Mutating a nanobody against an AbrB family regulator

The target was an AbrB family transcriptional regulator from Pandoraea, possibly a single domain of the full protein.

Target sequence: MMAVRSLSNTGDFMSSLKFVHRGCAVDIEIRARTMLWDITIEITPFDGVELITPFGPRKLKWPRTQEFAVLQNALVDEVCEAIDRRLVGG

The binder was a nanobody (VHH) of 118 residues, numbered here sequentially along the chain.

Starting binder sequence: QVQLVESGGGLVQPGGSLRLSCVDSRSSSGYYIMNWYRQAPGKERELVAALQPGGSTAYADSVKGRFTISRDNAKNTVYLQMRDLKPEDTAVYYCNLQGPLFSDDSPWGQGTQVTVSS

Computed backbone of the complex, before any changes:
Amino acid sequence: MMAVRSLSNTGDFMSSLKFVHRGCAVDIEIRARTMLWDITIEITPFDGVELITPFGPRKLKWPRTQEFAVLQNALVDEVCEAIDRRLVGG
Amino acid sequence: QVQLVESGGGLVQPGGSLRLSCVDSRSSSGYYIMNWYRQAPGKERELVAALQPGGSTAYADSVKGRFTISRDNAKNTVYLQMRDLKPEDTAVYYCNLQGPLFSDDSPWGQGTQVTVSS
Repeated sequence: MMAVRSLSNTGDFMSSLKFVHRGCAVDIEIRARTMLWDITIEITPFDGVELITPFGPRKLKWPRTQEFAVLQNALVDEVCEAIDRRLVGG
Repeated sequence: QVQLVESGGGLVQPGGSLRLSCVDSRSSSGYYIMNWYRQAPGKERELVAALQPGGSTAYADSVKGRFTISRDNAKNTVYLQMRDLKPEDTAVYYCNLQGPLFSDDSPWGQGTQVTVSS
């Protein structure tokens, strides 16, 4: 299966990142606050994709200790790695 | 399991200094973001300082140049050094560990009161 990534960045106060990784649709929303990123992550497997443990919706507050691009790359890497670990057949 | 204990709060006059400590009973702090939050009466809890495992920090604008977050891994302790304290800094200060993205483990301490009054 080919992994496809696409980015949608709507501007000044909120960013949306949507992509597909190994049959799972990923939707990451990042909202800027004064000192925090408010992050929402949803991962939805397509038909025929089985996870050892399903992902629930994930909301977290992440300190703004890093540039946005560094945060974004880290989020993508962590999500992809989490999907890889939970795929049945591994 | 994680247990956080804050200490070092107290009553201080404006311009004074305090150092808050947060002891993590586990030796896991090297993998977590270490945060200090504060909550003043009638206000929402706000992030004051954060320290990444790699050493990067962030501070609220209201405390930049006055507060310094640091850690001593050998003692599993995170510090918040507060200098030039102002009445606006009066709050209960909480430490918080923030784990990996898909971990539900993000413990809080009980808080330590800081009161800045003349």

The site on the target included a largely hydrophobic patch, formed by strand residues Ile41, Ile43 and Leu60, loop residue Phe55 and helix residues Leu75, Val79 and Ala82, with the charged Arg58 and Glu78 alongside. It continued past Lys61, Trp62 and Pro63 to a polar loop, Arg64 to Gln66, and also took in Met35 and Leu36. The nanobody presented CDR3 to the hydrophobic patch, CDR1 to Trp62 and Pro63, CDR2 to the polar loop, and framework residues to Met35 and Leu36.

Binding was never measured; every structure and effect described here came from computational prediction. All mutations were in the binder, and each mutant was built from and compared with the parent sequence, meaning the best design up to that point.

The first mutation, Gly54Asp, fell in CDR2, where the glycine had no steady contact with the target. Predicted affinity for this variant went up. Asp54 formed a hydrogen bond with the target's Gln66, and the binder's Ser56 gained one to the target's Thr65. A carboxylate is a good acceptor for a glutamine amide, so the new side chain probably helped tie CDR2 to the polar loop. Gly54Asp entered the parent sequence.

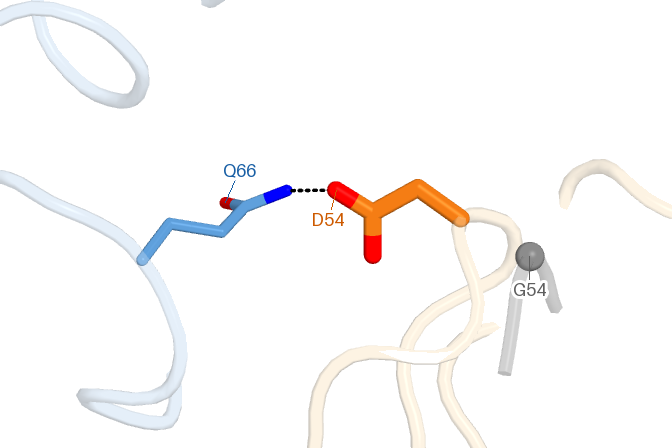
Gly54Asp and the target's Gln66, with the old side chain in gray, the new one in orange and target residues in blue. Only one of the repeated predictions is pictured each time, with dashes for its possible hydrogen bonds; a bond that most other predictions lack is treated as absent in the text.

Ser56Tyr/Ala58Leu/Phe102Leu changed two CDR2 residues that lay against the target's Thr65, along with the CDR3 phenylalanine that touched the target's Ile41, Ile43, Phe55, Arg58, Val79 and Ala82. The predicted effect was much weaker binding. The mutant could not be placed reliably on the target. Leucine may have filled the hydrophobic patch less well than an aromatic ring, though the added bulk in CDR2 could also have been responsible.

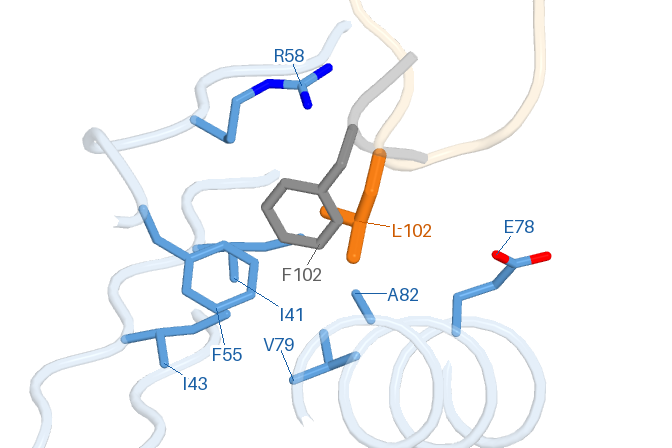
Phe102Leu with target residues Ile41, Ile43, Phe55, Arg58, Glu78, Val79 and Ala82.

Ser56Gly, tested alone, removed a side chain from a residue that packed against and hydrogen-bonded to the target's Thr65. This form of the binder was predicted to grip the target less tightly, and its position became uncertain. In this setting the serine apparently helped steady CDR2, through its contact or by being less flexible than glycine.

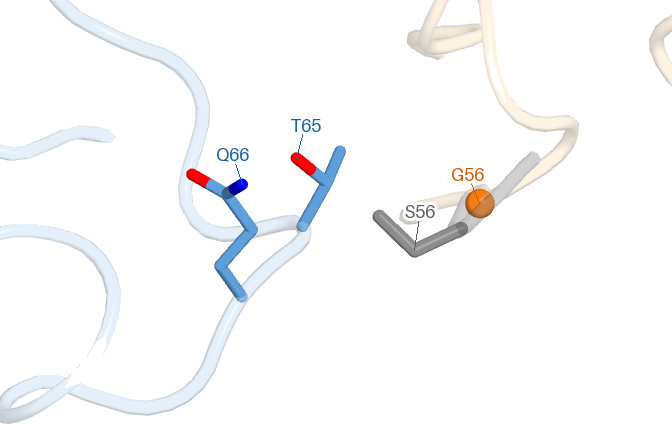
Ser56Gly beside the target's Thr65 and Gln66.

Thr57Leu/Phe102Tyr/Ser103Gln altered a threonine that grazed the target's Thr65, the phenylalanine in the hydrophobic patch, and a serine whose backbone bonded to the target's Arg58. The combination was a large predicted loss for binding, with no dependable model of the complex. Burying a tyrosine hydroxyl among nonpolar side chains is often costly, which offered one possible explanation.

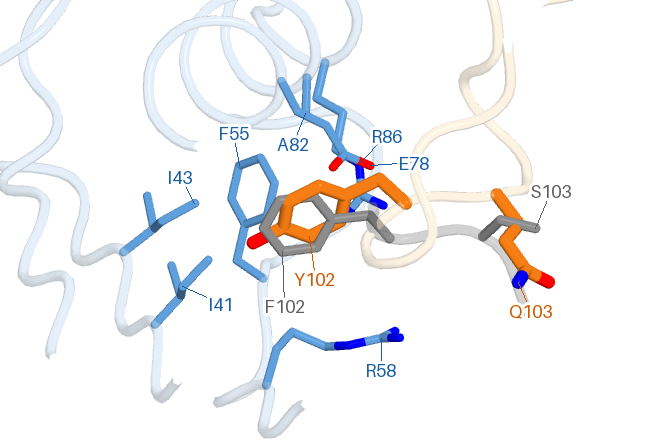
Phe102Tyr and Ser103Gln with target residues including Ile41, Ile43, Phe55 and Arg58.

In Asn35Val/Gln52Asp/Asp104Lys, the original Gln52 packed against and hydrogen-bonded to the target's Thr65 and Gln66. The binder's Asn35 only brushed the target's Pro63, and Asp104, salt-bridged to the target's Arg58 in the starting model, now touched it lightly. The direction of predicted binding was steeply downward. No trustworthy arrangement emerged, but a lysine near that arginine might have been repelled, and Asp52 would have added negative charge close to the binder's own Asp54.

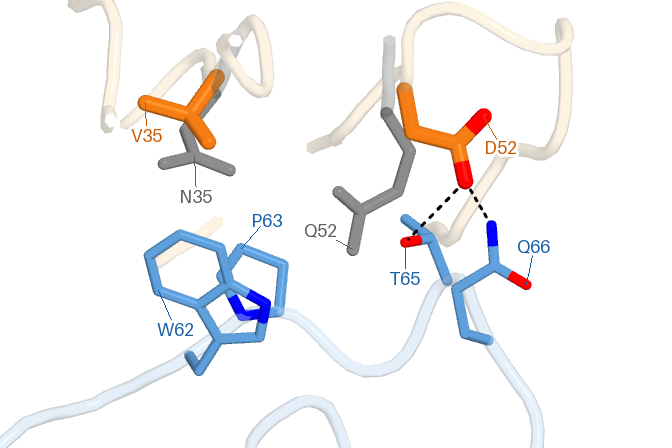
Gln52Asp and Asn35Val with the target's Trp62, Pro63, Thr65 and Gln66.

Gln52Ala/Ser56Gly/Leu101Ala trimmed three side chains. The first two engaged the target's polar loop, while Leu101 rested on the target's Ile41, Leu60, Leu75 and Glu78. For this binder, the change was predicted to be roughly binding-neutral. Ala52 still met Thr65 and Gly56 hardly did, but the backbone of Ala101 bonded to the target's Arg58 and Glu78, and Phe102 gained contact with Glu78. Since Ser56Gly alone had been unfavorable, the other mutations seemed to compensate for it. The parent sequence was retained.

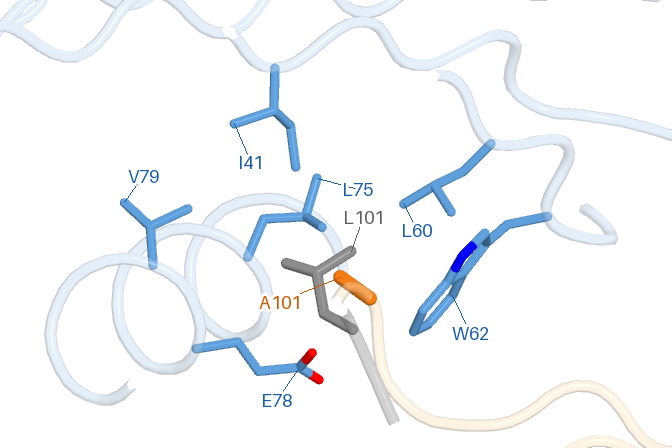
Leu101Ala with the target's Ile41, Leu60, Trp62, Leu75, Glu78 and Val79.

Gln52Asn/Ser56Tyr/Tyr59Trp replaced the same two polar loop contacts, plus a tyrosine at the fringe of the target's Met35. Predicted affinity went down, and the binder's placement was unresolved. The shorter amide may have missed its partners, or the larger rings may have crowded CDR2.

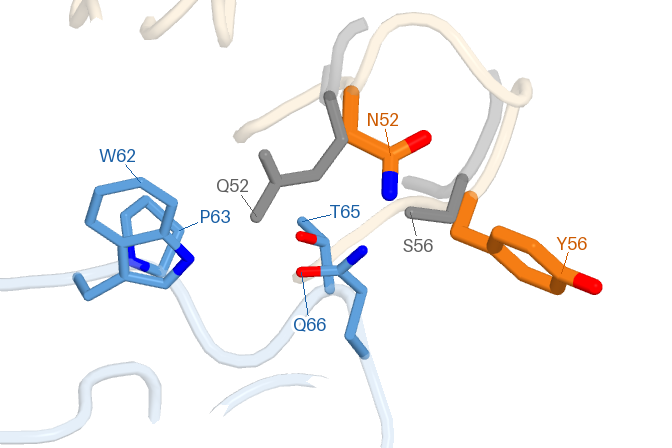
Gln52Asn and Ser56Tyr with the target's Trp62, Pro63, Thr65 and Gln66.

Gly30Asn/Gln52Ser/Leu101Pro combined a CDR1 position that made no lasting contact with the glutamine bonded to the target's Thr65 and Gln66 and the leucine on the hydrophobic patch. The computed effect was stronger binding. Asn30 stayed clear of the target, and Ser52 bonded to Thr65 while Ser56 ceased to. Pro101 made a backbone hydrogen bond to the target's Arg58 and packed against its Leu60, Trp62 and Glu78. A compact residue may have let the CDR3 backbone settle against the strand, although no mutation could be credited individually. All three were carried forward.

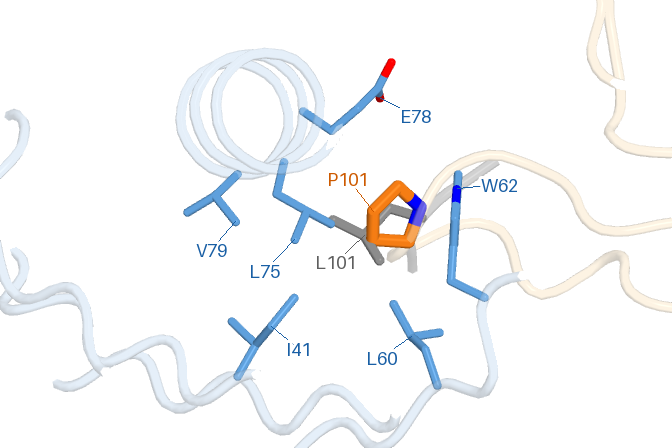
Leu101Pro with the target's Ile41, Leu60, Trp62, Leu75, Glu78 and Val79.

Asn35Gln/Thr57Gln/Pro101Asn exchanged that proline and two residues that only skimmed the target's Pro63 and Thr65, respectively. This form was predicted to grip the target far less tightly and had no well-defined binding position. A polar amide at 101 may have been a poor match for the target's Leu60 and Trp62.

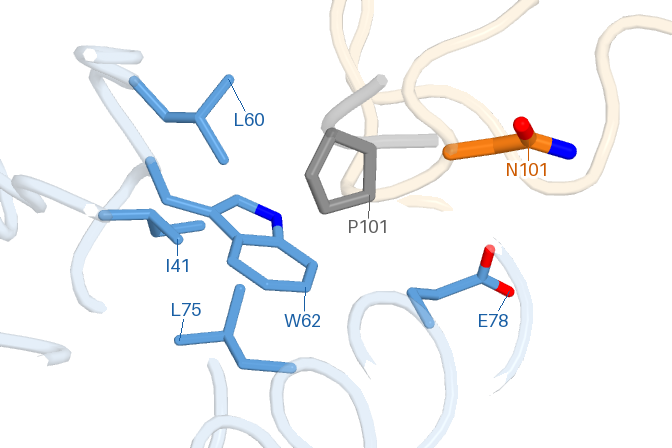
Pro101Asn with the target's Ile41, Leu60, Trp62, Leu75 and Glu78.

Ser56Phe/Tyr59Lys/Pro100Asp involved a serine resting on the target's Thr65 and two residues in slight contact with its Met35 and Glu78, respectively. It was a loss for predicted binding. Phe56 still packed against Thr65 and Lys59 remained peripheral, while Ser52 exchanged its hydrogen bond to Thr65 for simple packing. Asp100 lay close to the target's Glu78, making repulsion between carboxylates a plausible cause.

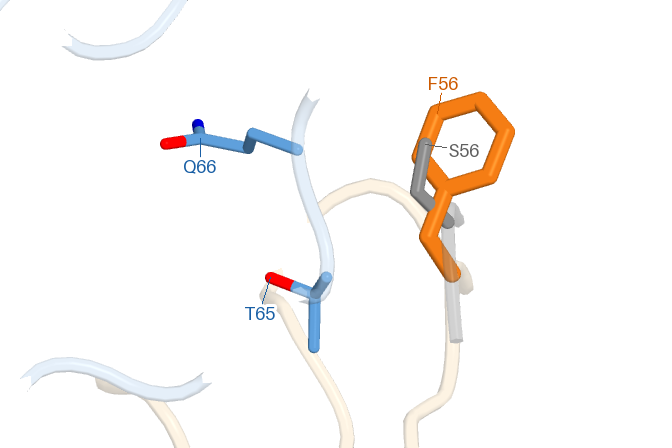
Ser56Phe beside the target's Thr65 and Gln66.

Thr57Ile/Phe102Trp again changed the threonine at the edge of the target's Thr65 and the phenylalanine in the hydrophobic patch. Predicted binding moved downward. Ile57 remained marginal, and Trp102 reached the same hydrophobic residues as before but no longer packed against the target's Arg58. The larger indole may have fitted less well, though the contacts said little about why.

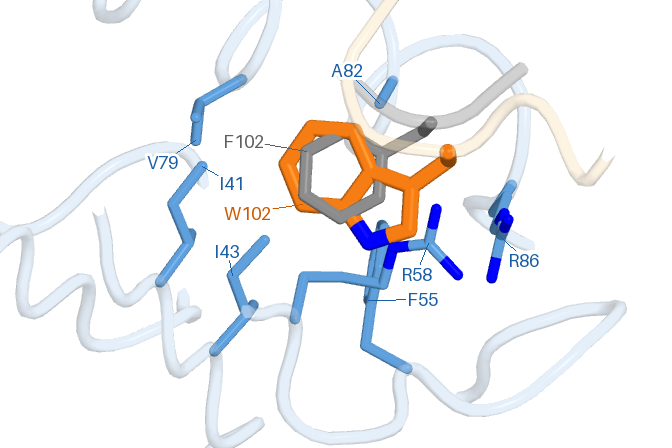
Phe102Trp with target residues including Ile41, Ile43, Phe55, Arg58, Val79 and Ala82.

Ile33Trp/Thr57Gln/Ser103Tyr enlarged a CDR1 residue lying on the target's Trp62 and Pro63, the threonine near its Thr65, and the serine whose backbone bonded to its Arg58. For this binder, the mutations were expected to hinder binding. Trp33 kept the packing and added a hydrogen bond to Thr65, while Ser52 lost its own and merely packed there. Gln57 stayed peripheral and Tyr103 preserved the backbone bond, so the contacts did not clearly account for the decline.

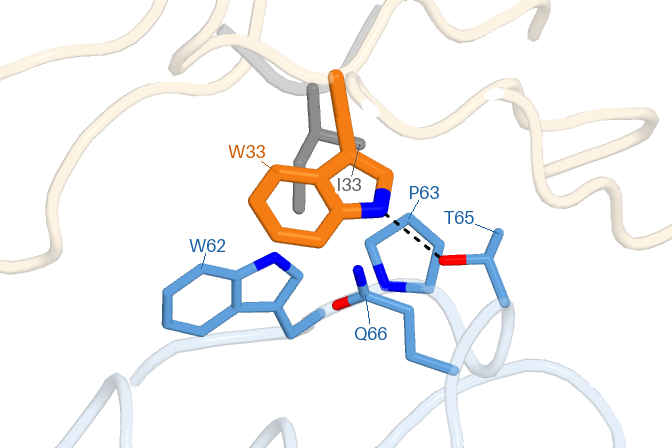
Ile33Trp with the target's Trp62, Pro63, Thr65 and Gln66.

Ile33Tyr/Ala58Ile/Pro100Gly revisited the isoleucine on the target's Trp62 and Pro63, together with an alanine against its Thr65 and a proline just touching its Glu78. Predicted affinity went up. Tyr33 kept the old packing, Ile58 spanned the target's Met35, Arg64 and Thr65, and Gly100 lightly touched Trp62. The binder's unchanged Tyr32 now packed against Trp62 and Glu78 and hydrogen-bonded to the latter. These additions apparently outweighed the loss of the bond from Ser52 to Thr65 and of Pro101's contact with the target's Leu60. Removing the proline ring at 100 may have made room for Tyr32, but this was not tested separately. The mutant became the parent sequence.

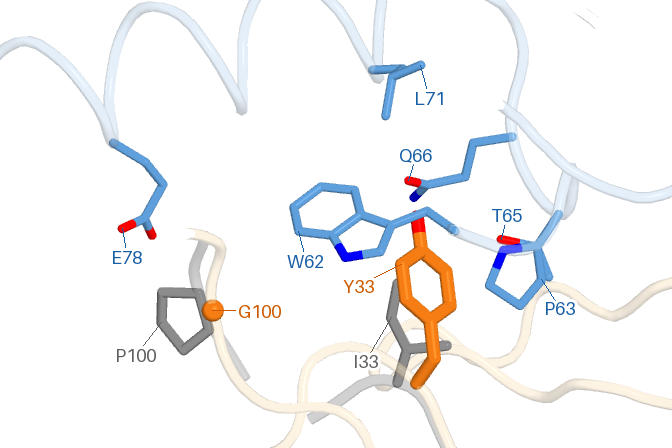
Ile33Tyr and Pro100Gly with target residues including Trp62, Pro63, Thr65 and Glu78.

Tyr32Leu/Gly99Lys/Pro101Arg replaced that newly engaged tyrosine, a glycine grazing the target's Trp62, and the proline that met its Arg58, Trp62 and Glu78. The modelled effect was much weaker binding. Arg101 formed a salt bridge with Glu78 and a hydrogen bond with the target's Gln66, but the backbone bond to Arg58 disappeared, and neither Leu32 nor Lys99 held a contact. Despite small gains at the binder's Ser52 and Gln98, Tyr33 left the target's Pro63, Gln98 lost its bond to the target's Lys61 backbone, and Phe102 left the target's Ile43. An attractive charge pair seemed unable to pay for a disturbed fit.

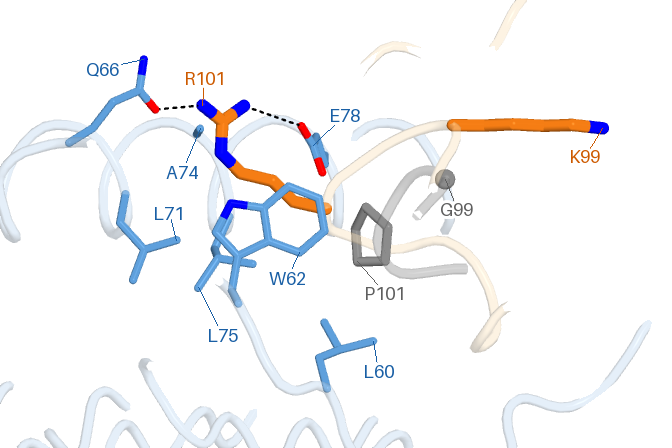
Pro101Arg and Gly99Lys with target residues including Leu60, Trp62, Gln66 and Glu78.

Ser52Ile/Tyr59Leu/Asp104Leu put aliphatic side chains in place of two CDR2 residues loosely touching the target's polar loop and Met35, and of the aspartate salt-bridged to its Arg58. This form was predicted to hold the target far less tightly and could not be positioned with confidence. Leucine cannot form that salt bridge, which may have contributed.

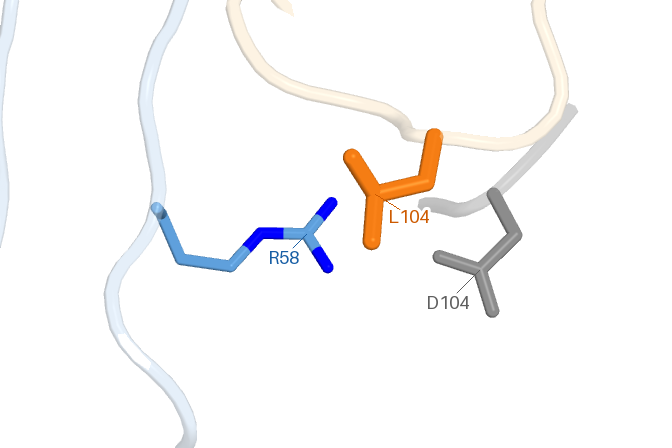
Asp104Leu and the target's Arg58, with the mutant laid onto the pose of the parent sequence.

Ser52Gln/Thr57Ser/Tyr59Asn changed three CDR2 residues with only glancing contacts, the first two at the target's polar loop and the third at its Met35. The combination was essentially binding-neutral in the prediction. Gln52 again packed against and bonded to the target's Thr65 and Gln66, Ser56 gained a bond to Gln66, and positions 57 and 59 remained marginal. Hydrogen bonds at an exposed edge may simply replace bonds to water. The mutations were not kept.

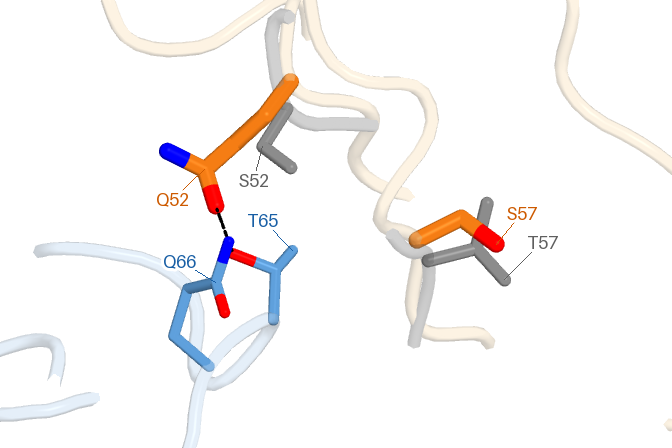
Ser52Gln and Thr57Ser beside the target's Thr65 and Gln66.

Ser56Gly/Ile58Tyr/Pro101Ala altered the serine on the target's Thr65, the isoleucine across its Met35, Arg64 and Thr65, and the proline beside its Arg58, Trp62 and Glu78. Predicted binding turned sharply downward. Ala101 kept the proline's contacts and added a backbone bond to Glu78, and Tyr33 and Ser52 reached the target's Gln66. However, Gly56 scarcely met Thr65, Tyr58 lost Arg64, and the framework's Leu47 and Ala60 lost the target's Leu36 and Met35, respectively. The bulky tyrosine may have pushed this side of the interface apart, compounding the loss of the serine.

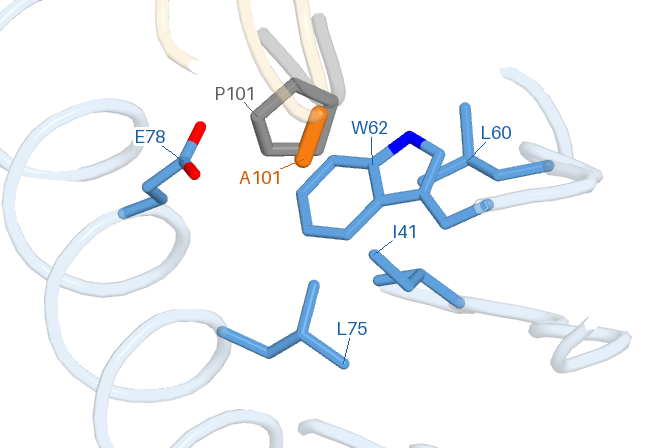
Pro101Ala with the target's Ile41, Leu60, Trp62, Leu75 and Glu78.

Pro53Arg changed a single CDR2 residue that had no persistent contact with the target. For this binder, it was predicted to help binding. Arg53 made no persistent contact either, so the interface did not explain the gain, and an effect on loop shape or overall charge could only be conjectured. The mutation joined the parent sequence.

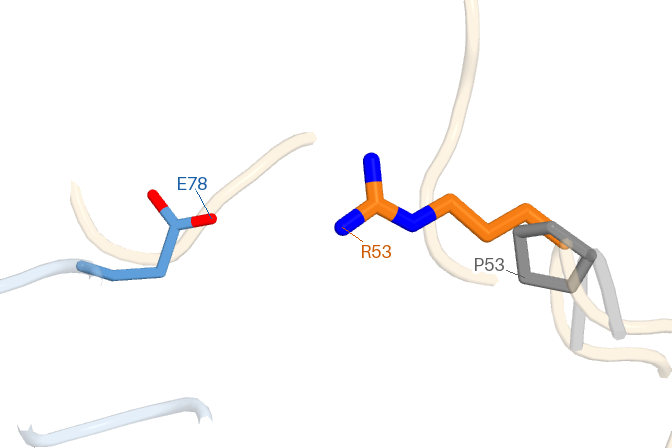
Pro53Arg and the target's Glu78.

Pro101Ala/Ser106Asn paired a noncontacting CDR3 serine with the proline, which now packed against the target's Trp62, Leu75 and Glu78 and bonded through its backbone to Arg58. Predicted affinity rose. Asn106 stayed away from the target, while Ala101 gave up Leu75 but made backbone bonds to both Arg58 and Glu78. Unlike proline, alanine has a backbone NH to donate, which probably helped, although a contribution from Asn106 could not be excluded. The result also suggested that the CDR2 mutations had caused the decline in Ser56Gly/Ile58Tyr/Pro101Ala. Both mutations were kept.

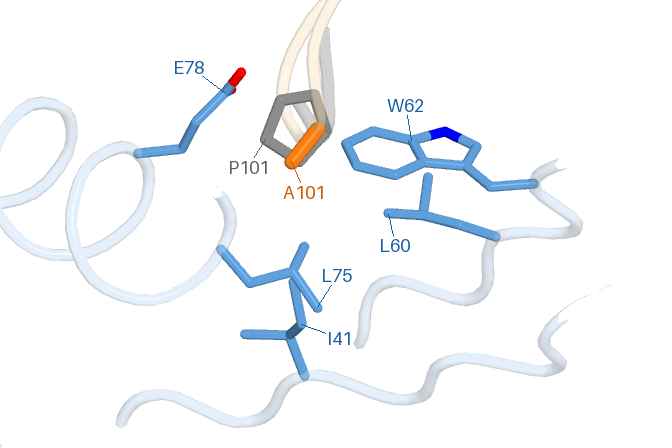
Pro101Ala with target residues Ile41, Leu60, Trp62, Leu75 and Glu78.

This mutant was the best design overall, with a confidently modelled interface and far better predicted binding than the start. Relative to the starting binder, it carried Gly30Asn/Ile33Tyr/Gln52Ser/Pro53Arg/Gly54Asp/Ala58Ile/Pro100Gly/Leu101Ala/Ser106Asn.

Final binder sequence: QVQLVESGGGLVQPGGSLRLSCVDSRSSSNYYYMNWYRQAPGKERELVAALSRDGSTIYADSVKGRFTISRDNAKNTVYLQMRDLKPEDTAVYYCNLQGGAFSDDNPWGQGTQVTVSS

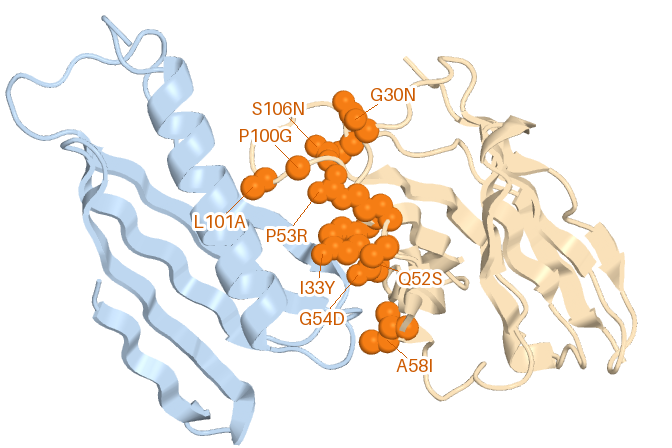
The final complex, with the target in pale blue, the binder in pale orange and side chains that differ from the start as orange spheres.

For this target, the predictions favored a phenylalanine at binder position 102, set among the target's Ile41, Ile43, Phe55, Val79 and Ala82. Every mutant that replaced it fared worse, though each carried other mutations too. Around it, they favored small residues at 100 and 101, backbone hydrogen bonds from 101 and 103 to the target's Arg58, a glutamine at 98 bonded to the backbone of the target's Lys61, and an aspartate at 104 to pair with Arg58. Alanine at 101 also offered its backbone to the target's Glu78.

Elsewhere, the preferred design placed Tyr32 and Tyr33 against the target's Trp62, with Tyr32 also bonding to Glu78. It met the target's Thr65 and Gln66 with short polar residues, Ser56 and Asp54, and used Ile58 with Leu47, Ala50 and Ala60 to cover the surface around the target's Met35, Leu36 and Pro63. Arg53 was favored without an evident contact. The predictions argued, mostly through combined mutations, against an acid at 100 near the target's Glu78, asparagine or arginine at 101, loss of the acid at 104, glycine or an aromatic ring at 56, and tyrosine at 58. Extra hydrogen bonds or salt bridges were not in themselves enough to improve predicted binding.